Substitutions in a minibinder against a Vibrionaceae sensor/response regulator

The target is a probable sensor/response regulator hybrid from Vibrionaceae, possibly just one domain of it.

Target sequence: MLVVDDIKMNQIIIKEMLSKLSIKPDITNNGIEALEAAKSKEYDIILMDCRMPEMDGFEATTKLRERAFKRPIIALTASTTKTERALCFDSGMDDVLTKPYRAADLLHLLTKWCHP

Starting binder sequence: QRELLERFRDRFLEIFYYLMQTLYNLFEDFMRRYRSRGGSEELRRRFEFIMRMLVRVNLAVQDEMDRIVAAA

Computed backbone of the complex, before any changes:
Amino acid sequence: MLVVDDIKMNQIIIKEMLSKLSIKPDITNNGIEALEAAKSKEYDIILMDCRMPEMDGFEATTKLRERAFKRPIIALTASTTKTERALCFDSGMDDVLTKPYRAADLLHLLTKWCHP
Amino acid sequence: QRELLERFRDRFLEIFYYLMQTLYNLFEDFMRRYRSRGGSEELRRRFEFIMRMLVRVNLAVQDEMDRIVAAA
Repeated sequence: MLVVDDIKMNQIIIKEMLSKLSIKPDITNNGIEALEAAKSKEYDIILMDCRMPEMDGFEATTKLRERAFKRPIIALTASTTKTERALCFDSGMDDVLTKPYRAADLLHLLTKWCHP
Repeated sequence: QRELLERFRDRFLEIFYYLMQTLYNLFEDFMRRYRSRGGSEELRRRFEFIMRMLVRVNLAVQDEMDRIVAAA
């Protein structure tokens, strides 16, 4: 699992949620780092923040899909607008998780997209 | 009653996220000032440990709120 988020406190929060599920994610801070990480390691799912400096989640997702990355990419967004949701799916993301999210919402989404 | 409990749970989550972001930002401001005076990496580790513990408390609260909502 790869988690991409530029906000340190958000990284701490999701790491603790995933720790309860015995999942230890790789963490990157922007879309550029996410692209580099995906070259070095095969991830079964990516949690991608939408708005980040340098390269945002939409551009990073587009580039990942251009490189034939086919695993689920889940948008992390603060916005509930139809426009933002459409932009997530148009860039190649598979689902959306709205911030702030509960641990139960994260578990439900992982159950939907990840099967052992 | 269920809908009211769900709104309370959601508001608690929003307040918690805001509080954690605020505390982290205050700590970072402090560390910038302290680092220029010879800041401590041990202080950073201790603060991050406290932040992790606060997140764990919130996760326990989320579990309890989820049970209360489910029972309604």

Every structure here, and every gain, loss or lack of change in binding, is a computational estimate rather than a measurement.

1. Is predicted binding preserved, improved or reduced by R52F in the binder's second helix? Reduced, by a large margin. R52 rests against target E16, whereas the phenylalanine variant cannot be placed on the target with confidence. With no reliable contacts to compare, one can only infer that a rigid, bulky ring fits poorly beside this glutamate. The starting design remains the template, the best design so far and the basis for the next trial.

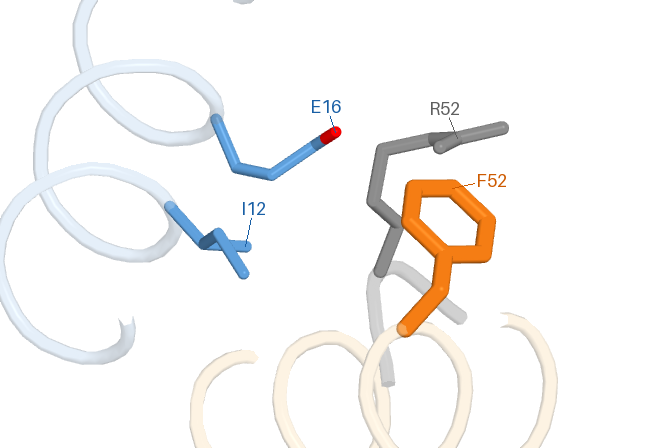
R52F is shown near target I12 and E16, with the old side chain in gray, the new one in orange and the target's residues in blue. In every panel, a dashed line is a polar contact in that particular model; some don't hold up in repeat predictions, and the text doesn't count them.

2. If you tried Y17W in the binder's first helix, what would you expect for binding? A predicted improvement. Y17 lies against target I13 and P100 and hydrogen-bonds to the backbone of target Y101. Tryptophan gives up that bond but keeps both nonpolar contacts and also lies against target K99 and Y101. Its broader ring probably covers this loop well enough to outweigh the lost bond. W17 enters the template.

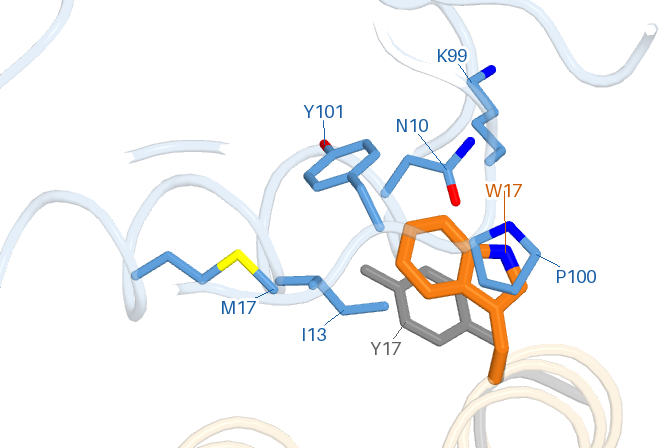
Y17W is shown among target N10, I13, M17, K99, P100 and Y101.

3. Is the binder improved by W17L? It appears not; predicted binding falls sharply. Leucine still meets target I13 and P100 but no longer reaches K99 or Y101. Elsewhere, binder L13 loses target Y101, binder Q62 loses target R102, and binder Q21 loses its hydrogen bond to target N10. Being hydrophobic is evidently not enough here, and the position seems to need a broad aromatic surface. W17 stays.

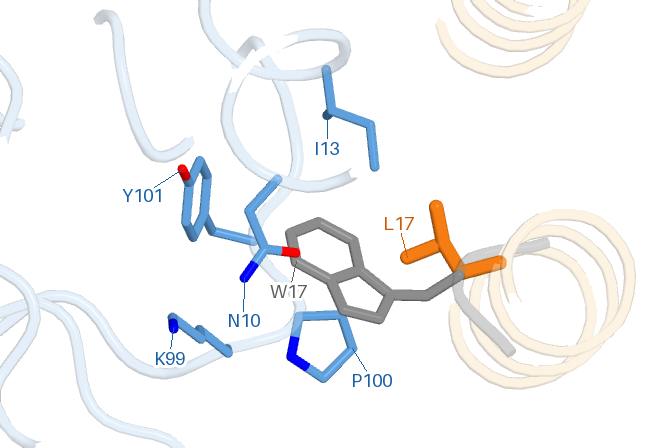
W17L is shown with target N10, I13, K99, P100 and Y101.

4. Does L59F, in the second helix, preserve, improve or reduce modelled binding? It reduces it. Both side chains sit against target E16, M17 and K20, so the ring gains no new partner. Meanwhile, binder R56 loses its snug contact with target E16, and binder Q62 loses its hydrogen bond to the backbone of target A103. The extra bulk may nudge these neighbors out of position. The template keeps L59.

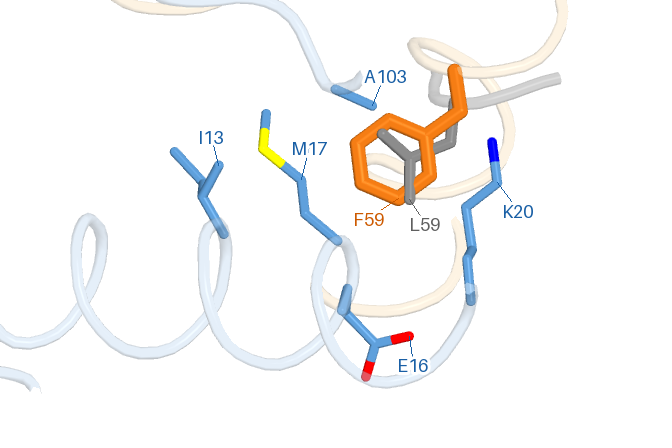
L59F is shown beside target I13, E16, M17, K20 and A103.

5. What would you anticipate from Y24I in the first helix? A steep decline in predicted binding. Tyrosine spans target K8, M9 and I12, while the shorter, branched isoleucine reaches only M9. Binder R9 and R52 also lose contact with target R102 and E16, respectively, and the hydrogen bond from binder Q21 to target N10 disappears. The ring's reach probably helps seat the whole binder. The substitution is dropped.

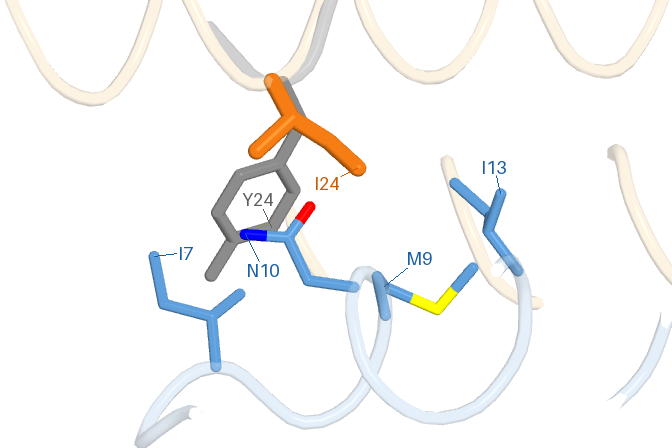
Y24I is shown near target I7, M9, N10 and I13, with the old binder laid onto the new pose.

6. Is the binder improved by E14L in the first helix? It appears not; predicted binding is about the same. E14 only grazes target P100. Leucine makes fuller contact, as suits a nonpolar side chain beside a proline ring, but binder Q62 loses its contact with target R102. The changes may offset each other, or both may matter little. The template is unchanged.

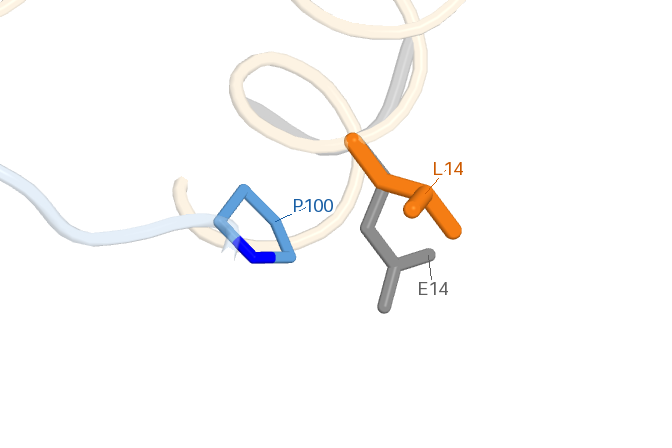
E14L is shown next to target P100.

7. Is computed binding preserved, improved or reduced following E48D in the second helix? Greatly reduced. E48 just brushes target I12, and aspartate, with the same charge but one carbon fewer, has no lasting contact with the target. Binder Y24 also loses target I12, and binder M51 loses target M9. So faint an original contact hardly explains the drop, though aspartate's lower preference for helices could unsettle this region. E48 is retained.

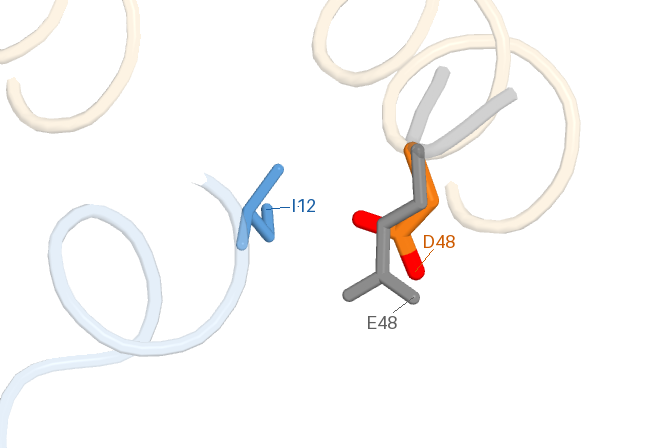
E48D is shown near target I12.

8. If you tried R56M in the second helix, what outcome would you expect? A large decline in predicted binding. R56 lies along target E16 and forms a salt bridge with it. Methionine is also long and flexible, but it is uncharged and makes only glancing contact with E16. The likely lesson is that this acidic spot needs a positive partner. The template keeps R56.

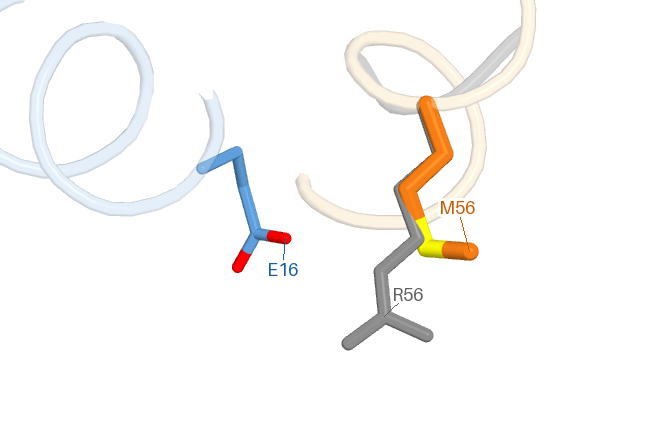
R56M is shown beside target E16.

9. Is the binder improved by D63I, farther along the same helix? It appears not; predicted binding is far worse. D63 forms a salt bridge with target K20, and the isoleucine variant has no dependable modelled position on the target. A nonpolar side chain cannot pair with the lysine's charge, which is a plausible cause, though the new contacts are unknown. D63 stays.

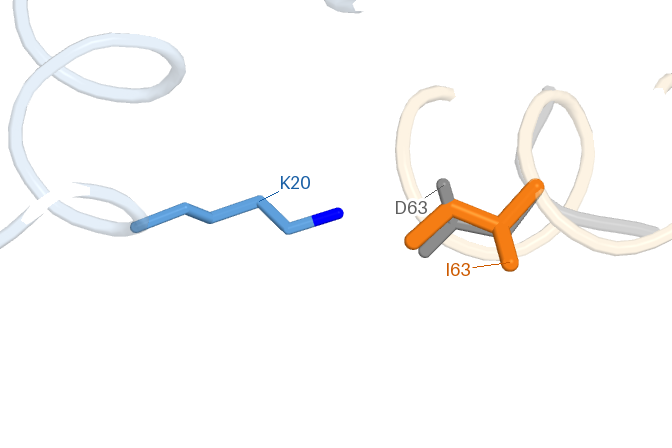
D63I is shown near target K20, with the variant laid onto the earlier design's pose.

10. Does E14V preserve, improve or reduce predicted binding? It roughly preserves it. Valine, like the glutamate it replaces, only skims target P100. Together with the leucine result, this suggests that the negative charge at binder position 14 is dispensable and that a nonpolar replacement brings no clear benefit. The template remains as it is.

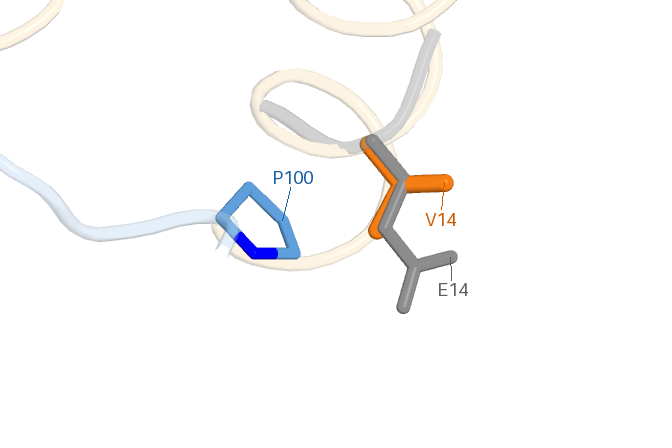
E14V is shown next to target P100.

11. What would you anticipate for binding with E14R? A predicted improvement. Arginine settles against target P100, which glutamate scarcely reaches. Leucine also makes that contact without a gain, however, so the contact alone does not explain the result. Arginine's length or positive charge may help, although no salt bridge to the target appears. R14 joins W17 in the template.

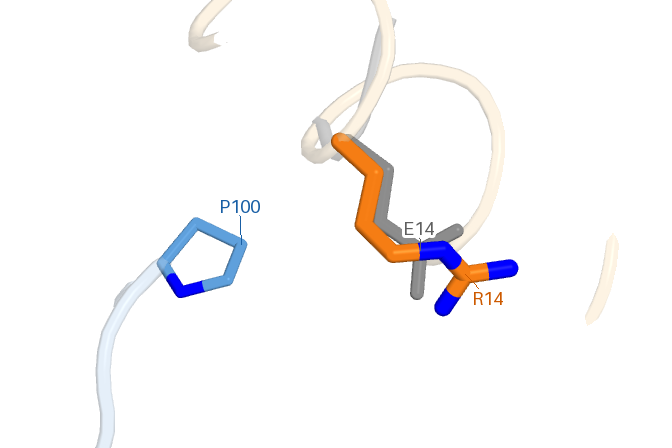
E14R is shown alongside target P100.

12. Is the binder improved by L13D, R14L and Q21E together, all in the first helix? It appears not; modelled binding worsens greatly. L13 nestles against target P100, Y101 and R102, whereas aspartate keeps only R102, with which it forms a salt bridge. L14 still meets target P100. E21 loses glutamine's hydrogen bond to target N10 and retains only slight contact with target M9. The blame cannot be assigned to one substitution, but the new salt bridge does not rescue the set, and none is kept.

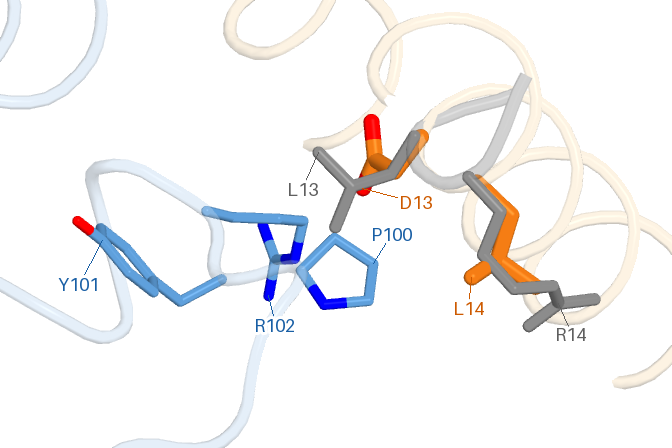
L13D and R14L are shown with target P100, Y101 and R102.

13. With R14 now in the template, is predicted binding preserved, improved or reduced by L59F? Reduced, as in trial 4. Phenylalanine again meets the same target residues as leucine: E16, M17 and K20. Binder R56 again loses its snug fit against target E16, and binder Q62 loses both its bond to the target A103 backbone and its contact with target R102. The recurring losses support the inference that a ring crowds this site. L59 stays.

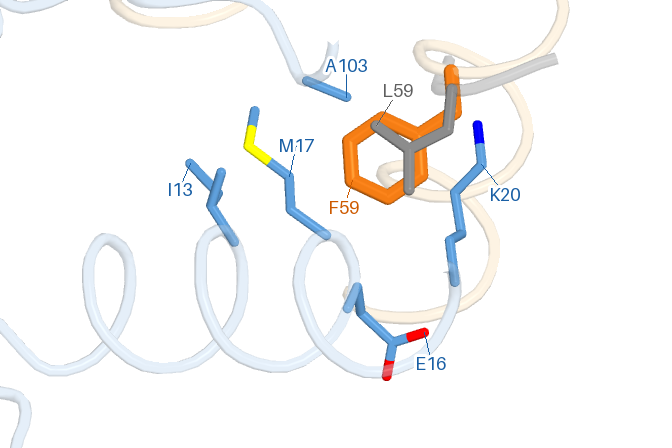
L59F is shown among target I13, E16, M17, K20 and A103.

14. If you combined L13E and M20Y in the first helix with R56Q in the second, what would you expect? A severe decline in predicted binding. In the template, L13 covers target P100, Y101 and R102, M20 touches target M9, and R56 pairs with target E16. The variant yields no trustworthy arrangement of the complex. Losing the charge at position 56 is a reasonable suspect, given trial 8, but a charged residue at 13 or a ring at 20 could also contribute. All three are discarded.

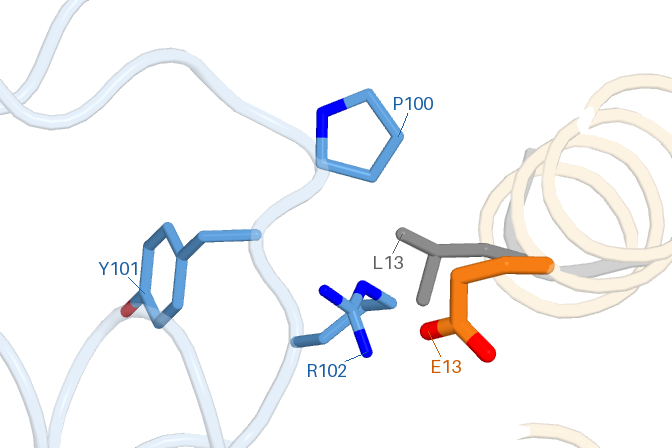
L13E is shown near target P100, Y101 and R102.

15. Is the binder improved by R9Q in the first helix together with R52Y and L59V in the second? It appears not; computed binding drops steeply. Q9 removes a positive charge from beside the likewise positive target R102, but also most of the contact with it. Y52 keeps contact with target E16 and adds a hydrogen bond to it. V59 touches only target K20, giving up E16 and M17. The lost contacts may outweigh the apparent gains, though no substitution is tested alone. The template is unchanged.

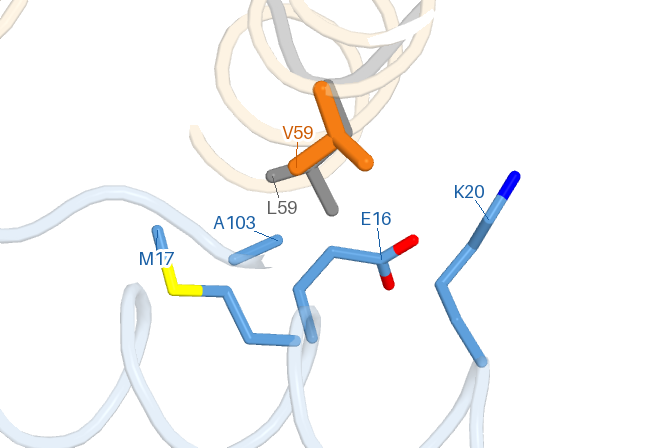
L59V is shown with target E16, M17, K20 and A103.

16. Is predicted binding preserved, improved or reduced following Q1S, Y24F and R52A together? Improved. Position 1, at the binder's tip, has no stable target contact before or after. F24 spans target K8, M9 and I12 just as tyrosine does, and the small A52 still touches target E16. Binder W17 now reaches target M9, and binder E48 gains contact and a salt bridge with target K8. Binder M51 loses target M9, and binder Q21 loses its hydrogen bond to target N10. The binder may be settling slightly differently, but the credit belongs to the set, which enters the template.

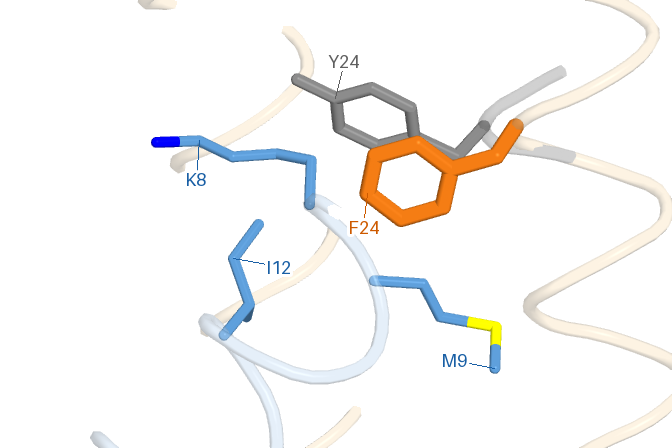
Y24F is shown beside target K8, M9 and I12.

The best design overall is the one from trial 16, carrying Q1S, E14R, Y17W, Y24F and R52A. It is predicted to bind far better than the starting design, and its interface is modelled with confidence.

Final binder sequence: SRELLERFRDRFLRIFWYLMQTLFNLFEDFMRRYRSRGGSEELRRRFEFIMAMLVRVNLAVQDEMDRIVAAA

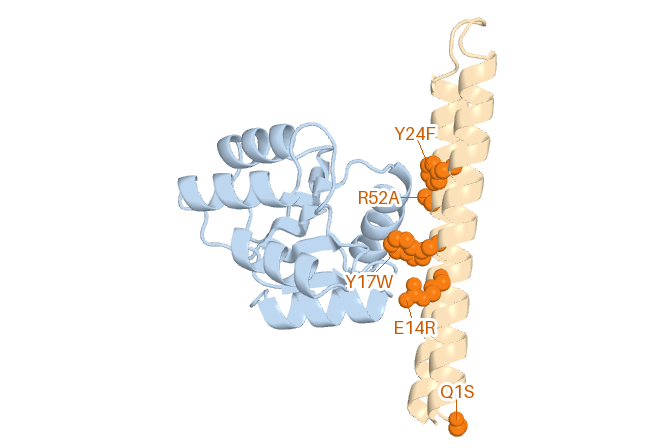
The whole final complex is shown with the target in pale blue, the binder in pale orange and the side chains that differ from the start as orange spheres.

What does this target want from a binder? On the binder's first helix, the predictions favor broad aromatic side chains: tryptophan at 17, covering target M9, I13 and the K99 to Y101 loop, and phenylalanine or tyrosine at 24, across target K8, M9 and I12. Arginine is preferred at 14, beside target P100. Leucine at 13 is worth keeping against that loop, although its acidic replacements fail only in combinations.

On the second helix, the predictions favor a leucine at 59 against target E16, M17 and K20, flanked by complementary charges: binder R56 for target E16 and binder D63 for target K20. Glutamate is preferred to aspartate at 48, where it reaches target K8 in the final design. Position 52 accepts arginine or, in the final combination, alanine. Binder Q62 and D66 meet target A103 and R102, respectively, but are not varied.

The predictions argue against smaller aliphatic residues at 17 or 24, rings at 52 or 59, and removing the charge at 56 or 63. They also caution against judging a design by one new hydrogen bond or salt bridge, since variants that gain one can fare far worse, and variants that lose a hydrogen bond can improve.